User: What is the target, and where does this antibody Fv meet it?
Target sequence: MYYSETIQKIYRMDRHKIHLLRFILEGYDGMAMARTLDPKKGRVIIHIAPGCEDDIEMLIKDLSKEIMIAQES
Starting heavy and light chains, each numbered sequentially: VH: QVQLVQSGAEVKKPGSSVKVSCKASGGDYFASRFIWVRQAPGQGLEWMGRILIYFGLANYAQKFQGRVTITADKSTTTAYMELSSLRSEDTAVYYCAREYLDDDGSVKMDWGQGTLVTVSS VL: DIQMTQSPSTLSASVGDRVTITCRASQSVDDELAWYQQKPGKAPKLLIYKASNLDSGVPSRFSGSGSGTEFTLTISSLQPDDFATYYCQQRLNGILTFGQGTKLEIK

Modelled complex:
């Protein structure tokens, strides 16, 4: 039982694009997964596998050029 | 809306390799997930593997593990499938398909036209 | 490694008949199940996604039902254009597996 083995980061994003973020991360569940915290405010949490933080950070940085998404803290 | 254009038919000898390309015209490479499926004459559809084009990460069906390599070039939104150590039973039409997210949030699929690979001595 | 098993393998039917094709998964795939139609020499065509939703432009005589491990495609009144091979396909967690196909023949 190792529920705390991921790195968790919270993002604020365009609520209409939450499904796109989940789709992008789907199928690569060994790297990261997204969970919606507040669908109306566009607040999501991304659970990141250890060792994948830089890859996910790069993905989000590149994605932020196309959609409204920013790390909340 | 996204058109997938595959490379042309090929005739190959046993023991050789084939590499089929699949170019998407349009679409978002962040969301591009390409799958490869083949169909031998008179047979059903067989999933071979998948790639998430942004990361270049591929997963393969167990049957093809060790013989298939799926790669991508995200600058051209092109996926490639290479099958090695060809045998006559690898004669098939090879399809690529792109999984995408429709405006209503549903997952849909666009298919390429297929590429006939014939393996004969 | 989810296995999908279709039945029957071949189905003979007449125009106007109601036909039912079943698809069973070796473990739950929730509602992540699609149905495809394929005619000779053509790429597969999506009919049903997420077990029960008709794709755009698909005639209403097609319907899908089921969840978990057991799914059904129904054609309520066969038309000549419906004679083809039908495949179920699961996509749980982005891994795809097709059933072996059901050939629907005119008789």
């Amino acid at each position: 039982m190792y529920y705390s083995e991921t790195i968790q980061k919270i993002y604020r994003m365009d609520r209409h694009k939450i499904h796109l973020l989940r789709f992008i991360l789907e199928g690569y569940d060994g790297m990261a997964m997204a969970r919606t915290l507040d669908p109306k405010k566009g607040r999501v949490i991304i659970h990141i596998a250890p060792g994948c933080e830089d890859d996910i950070e790069m993905l989000i940085k590149d994605l932020s050029k196309e959609i409204m998404i920013a790390q909340e803290s | 809306q996204v058109q997938l254009v595959q490379s042309g038919a090929e005739v190959k000898k046993p023991g050789s390799s084939v590499k089929v390309s699949c170019k998407a015209s349009g679409g978002d490479y962040f969301a591009s997930r390409f799958i490869w499926v083949r169909q031998a004459p008179g047979q059903g559809l067989e999933w071979m593997g998948r790639i998430l084009i942004y990361f270049g990460l591929a997963n393969y069906a167990q049957k093809f593990q060790g013989r298939v390599t799926i790669t991508a070039d995200k600058s051209t939104t092109t996926a490639y499938m290479e099958l090695s150590s060809l045998r006559s039973e690898d004669t098939a039409v090879y399809y690529c398909a792109r999984e995408y997210l429709d405006d209503d949030g549903s997952v849909k699929m666009d298919w390429g036209q297929g590429t006939l690979v014939t393996v004969s001595s | 490694d989810i296995q999908m098993t279709q039945s029957p393998s071949t189905l003979s039917a007449s125009v106007g008949d109601r036909v039912t094709i079943t698809c069973r998964a070796s473990q739950s795939v929730d509602d992540e199940l699609a149905w495809y139609q394929q005619k000779p020499g053509k790429a597969p065509k999506l009919l049903i996604y997420k077990a029960s939703n008709l794709d755009s432009g698909v005639p209403s005589r097609f319907s899908g039902s089921g969840s978990g491990t057991e799914f059904t495609l129904t054609i309520s009144s066969l038309q000549p254009d419906d004679f083809a091979t039908y495949y179920c396909q699961q996509r749980l967690n982005g891994i795809l597996t097709f059933g072996q196909g059901t050939k629907l023949e005119i008789k």

Reply: The target is a bacterial DUF4911 domain-containing protein. The site is largely helical, with hydrophobic Leu20, Phe23, Ile24, Tyr28, Leu59 and Leu63 alongside His19, Glu26 and Glu66. All structures and binding changes here come from computation, not measurement.

User: Heavy Gly105, in CDR-H3, has no steady target contact. Could G105N boost affinity?

Reply: No, predicted binding stays level, so the starting design stands. Asn105 only grazes target His19, and a new hydrogen bond from heavy Tyr54 to target Glu66 brings no evident benefit.

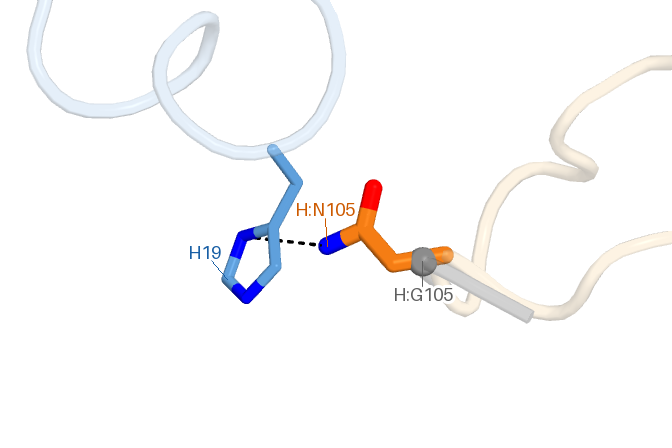
Heavy G105N beside target His19, with old side chains gray, new ones orange and target residues blue. These views use one predicted model apiece and draw its polar contacts as dashes; the text goes by what most predictions agree on, which may be fewer bonds.

User: Heavy Arg33, in CDR-H1, rests on target Phe23, hydrogen-bonds to its backbone and forms a salt bridge with Glu26. Is binding impaired by R33I?

Reply: Yes, it is predicted to be impaired, and the complex cannot be placed reliably. Isoleucine probably offers too little to replace arginine's reach and polar bonds.

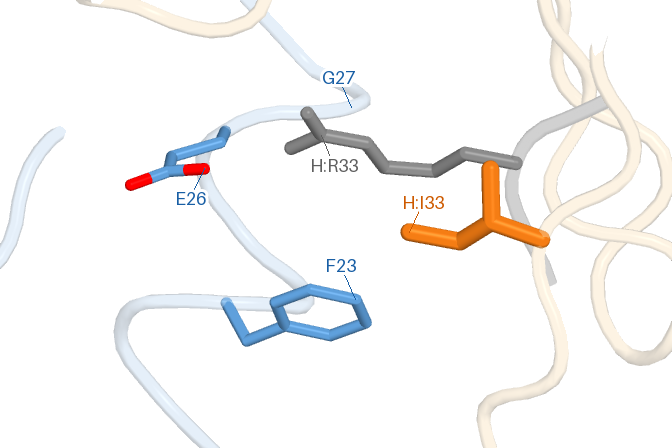
Heavy R33I with target Phe23, Glu26 and Gly27.

User: Will heavy R33F, replacing that same arginine, let the binder engage more strongly?

Reply: No, about as strongly in the model, so Arg33 stays. Phe33 lies against target Phe23, Ile24, Gly27 and Tyr28. Broad aromatic contact seems to compensate for the lost polar bonds.

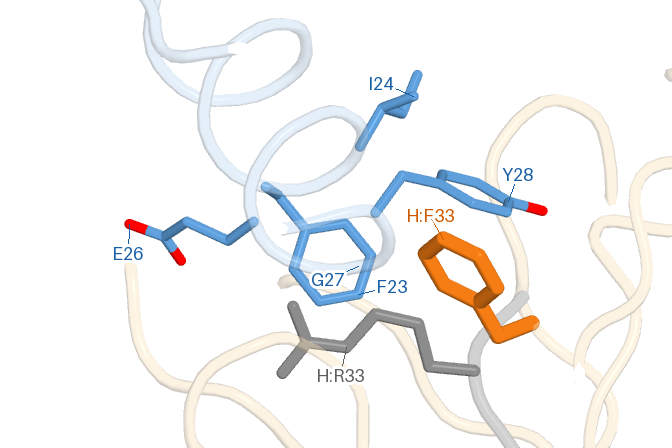
Heavy R33F with target Phe23, Ile24, Glu26, Gly27 and Tyr28.

User: In CDR-H2, heavy Leu52 and Leu57 touch target Tyr28 and make backbone hydrogen bonds with it, while Tyr54 has no steady contact. Heavy Tyr100 brushes target Phe23. How would heavy L52K, Y54N, L57E and Y100V change the interaction?

Reply: They are predicted to weaken it, and no dependable binding position emerges. Putting charges against Tyr28 may be costly, but no single substitution can be blamed.

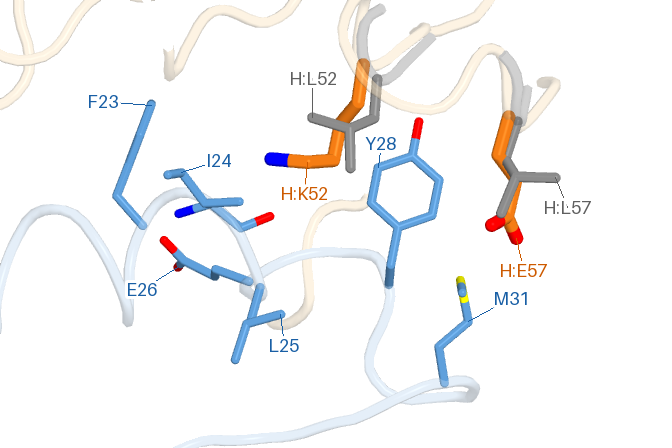
Heavy L52K and L57E laid onto the earlier pose, near target Phe23, Ile24, Glu26 and Tyr28.

User: Is heavy L57P alone, changing that leucine against target Tyr28, something I'd regret ordering?

Reply: No, it improves predicted binding and becomes the best design so far. The binder shifts, setting Pro57 against target Gly27 and Tyr28. Heavy Arg50 gains a hydrogen bond to the target's Glu26 backbone, though heavy Phe30 and Phe55 lose target Leu63 and Leu59, respectively, and heavy Arg33 loses its hydrogen bond to Phe23. Proline's compact, rigid ring may give the loop a better-fitting shape.

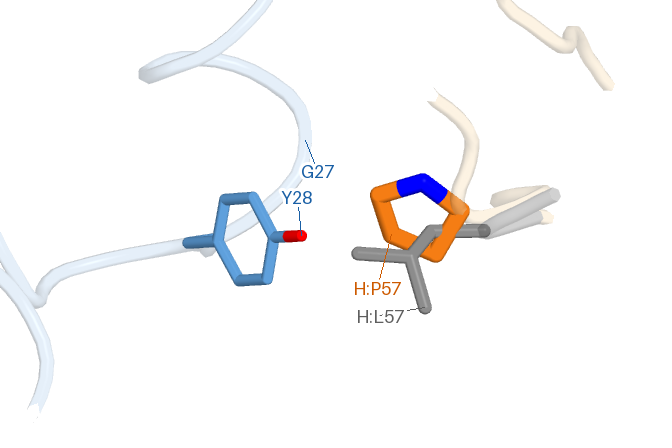
Heavy L57P with target Gly27 and Tyr28, the old binder laid onto the new pose.

User: Heavy Arg33 still touches target Phe23 and pairs with Glu26. Would the binder bind better or worse after R33Y?

Reply: Better, by prediction, so Tyr33 joins Pro57 in the best design so far. It lies against target Phe23 and Gly27 and hydrogen-bonds to the backbone of Phe23, Ile24 and Gly27. Heavy Phe30 regains target Leu63 while giving up other contacts, and heavy Phe55 regains Leu59. Tyrosine probably suits this spot by combining a broad ring with a hydroxyl that reaches exposed backbone.

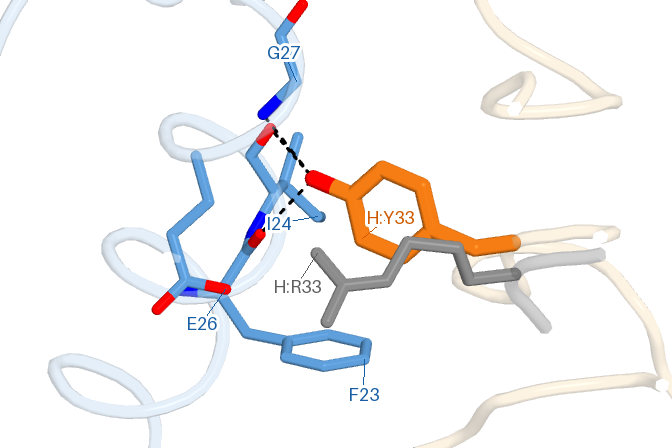
Heavy R33Y with target Phe23, Ile24, Glu26 and Gly27, the old binder laid onto the new pose.

User: Light Asp55, in CDR-L2, makes no lasting target contact. Could D55E boost affinity?

Reply: No, binding is expected to stay level, and Asp55 is kept. Glu55 carries the same charge and also stays clear of the target.

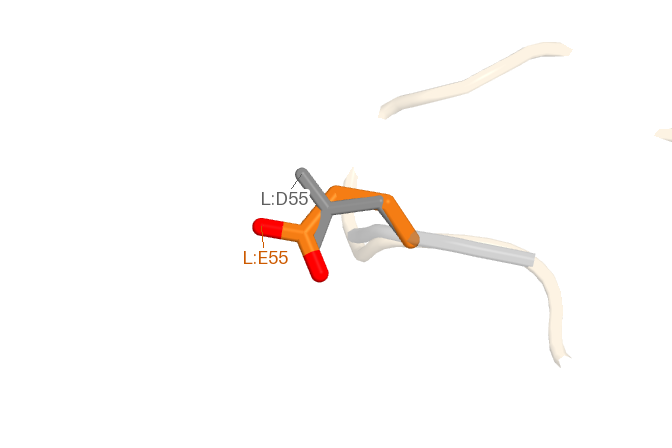
Light D55E, with no target residue close enough to draw.

User: Heavy Pro57 sits against target Gly27 and Tyr28. Heavy Asn59 skims Glu26 and Gly27, heavy Gly105 skims His19, and light Asn93 skims Glu26. Is binding impaired by heavy P57R, N59Y and G105T with light N93Q?

Reply: Yes, predicted binding is severely impaired. Arg57 touches target Tyr28 and hydrogen-bonds to the Gly27 backbone, Tyr59 bonds to the backbone of Gly27 and Asp29, and the other two remain marginal. These added bonds don't explain the drop. Losing proline's shape is one possible cause.

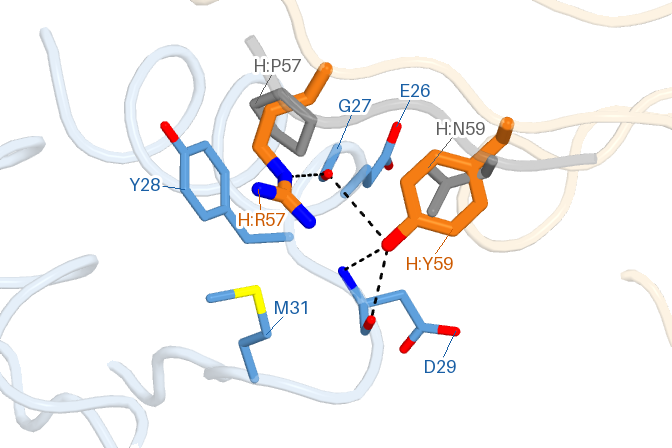
Heavy P57R and N59Y near target Glu26, Gly27, Tyr28 and Asp29.

User: Heavy Leu52 contacts target Ile24 and Tyr28, heavy Pro57 contacts Gly27 and Tyr28, and heavy Glu99 contacts Phe23. Light Arg91 forms a salt bridge with Glu26. Will heavy L52A, P57L and E99D with light R91Q let the binder engage more strongly?

Reply: No, far less strongly in the model. The binder moves, Ala52 and Gln91 lose touch with the target, Leu57 lands on target Lys61 and Lys65, and Asp99 only grazes Met68. Heavy Arg50 also loses its hydrogen bond. Removing several supports together probably unseats the binder.

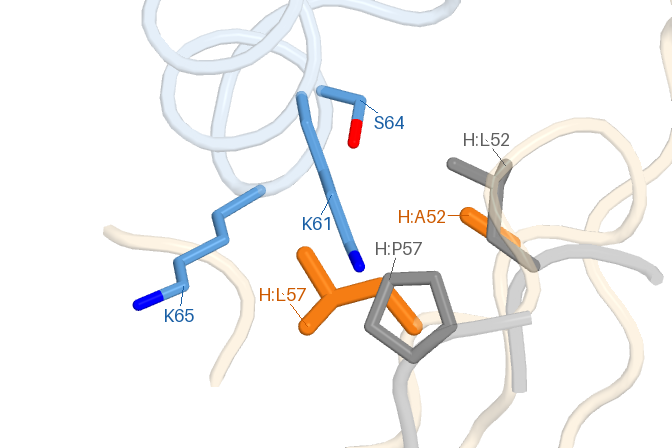
Heavy P57L and L52A near target Lys61, Ser64 and Lys65, the old binder laid onto the new pose.

User: How would heavy Y33I change the interaction, given Tyr33's ring contacts and its bonds to the target backbone?

Reply: It would greatly weaken it, according to the prediction. Ile33 touches only target Phe23, the pose shifts, and heavy Phe55 loses target Asp62. As in round 2, a short, branched side chain seems to supply neither the surface nor the hydrogen bonds this spot favors.

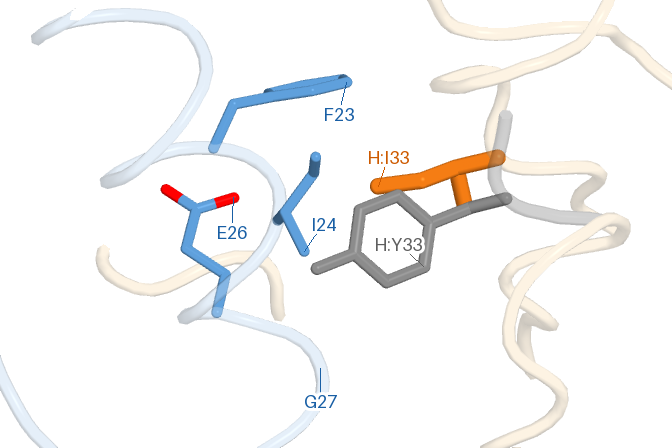
Heavy Y33I with target Phe23, Ile24, Glu26 and Gly27.

User: Heavy Ala31 touches target Ile24, heavy Gly105 grazes His19, and heavy Phe34 and Ala58 have no steady contact. Would I regret ordering heavy A31G, F34I, A58T and G105N together?

Reply: No, predicted binding improves, and all four enter the best design so far. Gly31 just brushes target Leu20, Phe23 and Ile24, Asn105 settles against His19, and Ile34 and Thr58 stay off the target. The His19 contact or subtle loop reshaping may help, but G105N alone was neutral in the starting design, so the credit can't be assigned.

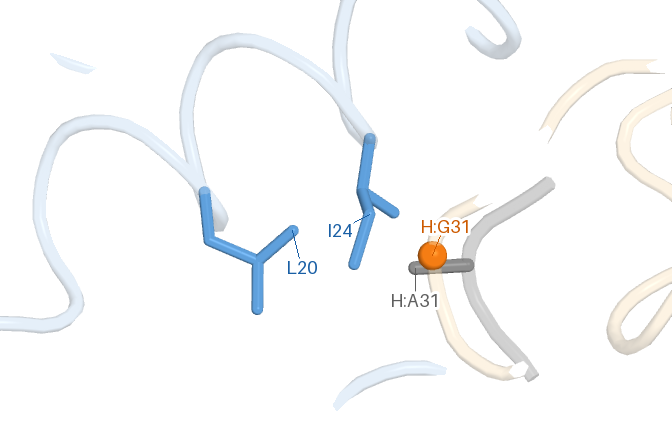
Heavy A31G with target Leu20 and Ile24.

User: Heavy Gly31 skims the target, heavy Tyr33 bonds to its backbone, and light Leu92 and Leu96 make no steady contact. Would binding be better or worse after heavy G31A and Y33R with light L92R and L96W?

Reply: Much worse, the prediction suggests. Ala31 meets target Leu20 and Ile24, Arg33 recovers its original contacts, and the new light residues stay off the target. However, heavy Arg50 and light Arg91 both lose target Glu26, and heavy Val107 loses Phe23. Arg33 may compete for that glutamate, though this round doesn't isolate it.

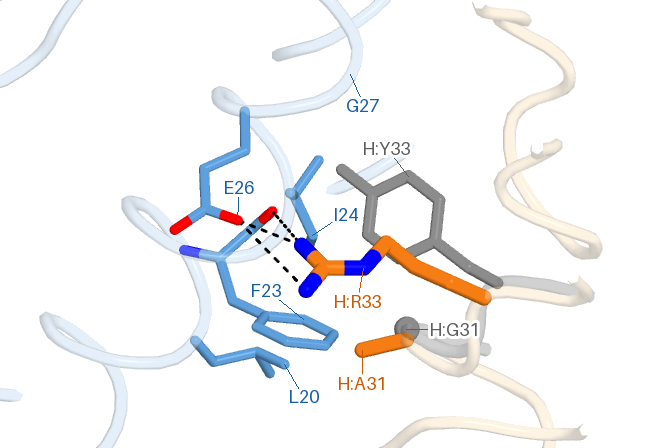
Heavy Y33R and G31A with target Leu20, Phe23, Ile24, Glu26 and Gly27.

User: Heavy Pro57 now rests on target Tyr28. Could P57L by itself boost affinity?

Reply: No, it is predicted to reduce binding sharply. Leu57 touches target Gly27 and Tyr28, while heavy Val107 loses Phe23 and small contacts appear elsewhere. Since leucine reaches the same patch, proline's advantage in this round and round 5 probably lies in loop shape.

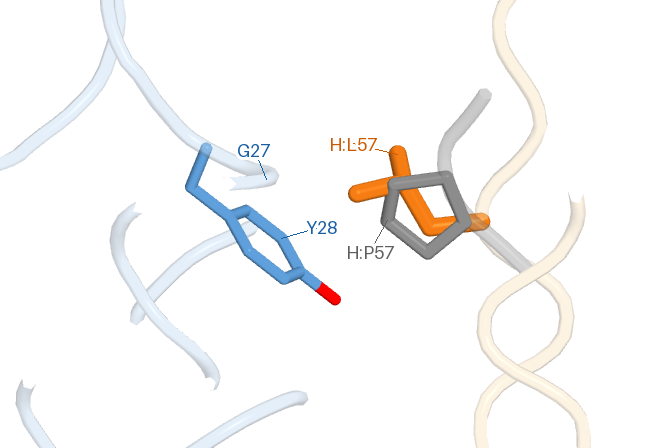
Heavy P57L with target Gly27 and Tyr28.

User: Heavy Tyr33 bonds to the target backbone and heavy Pro57 touches Tyr28, while heavy Ser106 and light Leu92 lack steady contacts. Is binding impaired by heavy Y33F, P57I and S106V with light L92R?

Reply: Yes, it is expected to be badly impaired. Phe33 keeps only the target Phe23 contact, Ile57 touches Tyr28, and Val106 and Arg92 remain uninvolved. Heavy Arg50 loses its bond to target Glu26. Losing either the hydroxyl or the proline could contribute.

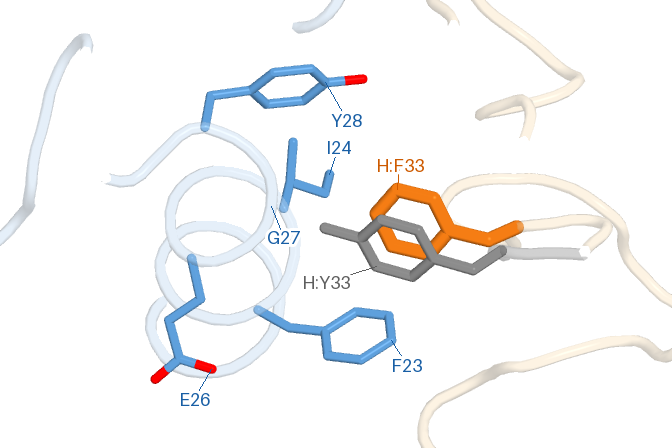
Heavy Y33F with target Phe23, Ile24, Glu26, Gly27 and Tyr28.

User: Heavy Phe55, in CDR-H2, lies against target Leu59, Asp62 and Leu63. Will F55Y let the binder engage more strongly?

Reply: No, about as strongly by prediction, so Phe55 stays. Tyr55 covers the same residues, suggesting that the ring does the work. Elsewhere, minor contacts trade off, and heavy Asp28 comes near the like-charged target Glu66.

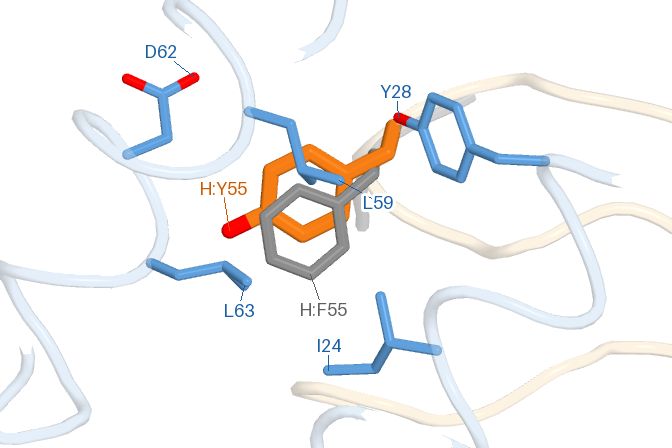
Heavy F55Y with target Ile24, Tyr28, Leu59, Asp62 and Leu63.

User: Heavy Gly31 skims the target, heavy Tyr33 bonds to its backbone, heavy Leu52 touches Ile24, and heavy Asn105 touches His19. How would heavy G31A, Y33R, L52N and N105G change the interaction?

Reply: They are predicted to weaken it greatly. Ala31 meets target Ile24 and Arg33 pairs with Glu26 again, but Asn52 loses contact and Gly105 only grazes His19. Heavy Arg50 loses target Glu26, and heavy Phe55 loses Leu63. Giving up Tyr33 and hydrophobic Leu52 probably contributes, though their effects can't be separated.

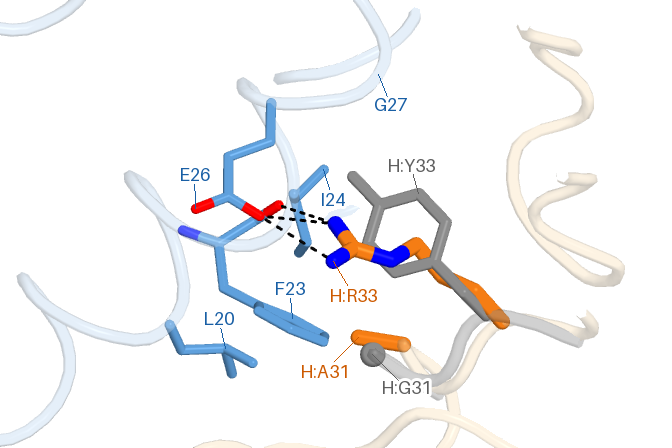
Heavy Y33R and G31A with target Leu20, Phe23, Ile24, Glu26 and Gly27.

User: Which design comes out best overall?

Reply: The round 11 design, carrying heavy A31G, R33Y, F34I, L57P, A58T and G105N. It is predicted to bind far better than the start, with a confidently modelled interface.
Final sequences: VH: QVQLVQSGAEVKKPGSSVKVSCKASGGDYFGSYIIWVRQAPGQGLEWMGRILIYFGPTNYAQKFQGRVTITADKSTTTAYMELSSLRSEDTAVYYCAREYLDDDNSVKMDWGQGTLVTVSS VL: DIQMTQSPSTLSASVGDRVTITCRASQSVDDELAWYQQKPGKAPKLLIYKASNLDSGVPSRFSGSGSGTEFTLTISSLQPDDFATYYCQQRLNGILTFGQGTKLEIK

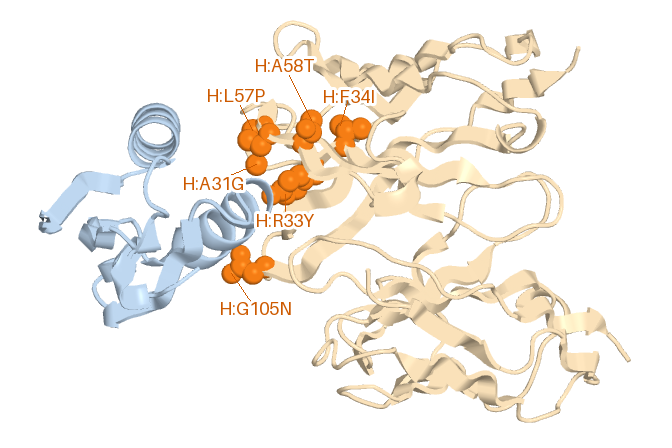
The final complex, with the target pale blue, the binder pale orange and side chains that differ from the start as orange spheres.

User: What does this target want from a binder?

Reply: The predictions most clearly favor tyrosine at heavy 33, covering target Phe23 and Gly27 while bonding to nearby backbone, and proline at heavy 57, against Tyr28.

Around these, the favored design uses hydrophobic side chains: heavy Leu101 and Val107 on target Phe23, heavy Leu52 on Ile24, heavy Phe30 on Leu63, and phenylalanine or tyrosine at heavy 55 over Leu59 and Leu63. Heavy Glu99 also touches Phe23, and heavy Asn105 meets His19. Target Glu26 takes a salt bridge from light Arg91 and a backbone hydrogen bond from heavy Arg50. Most of these supporting positions were never tested alone.

The predictions argue against isoleucine or a return to arginine at heavy 33, and against replacing heavy Pro57, even when the newcomer adds contacts. Small or polar residues at heavy 52 also look risky, though they appeared only in combinations.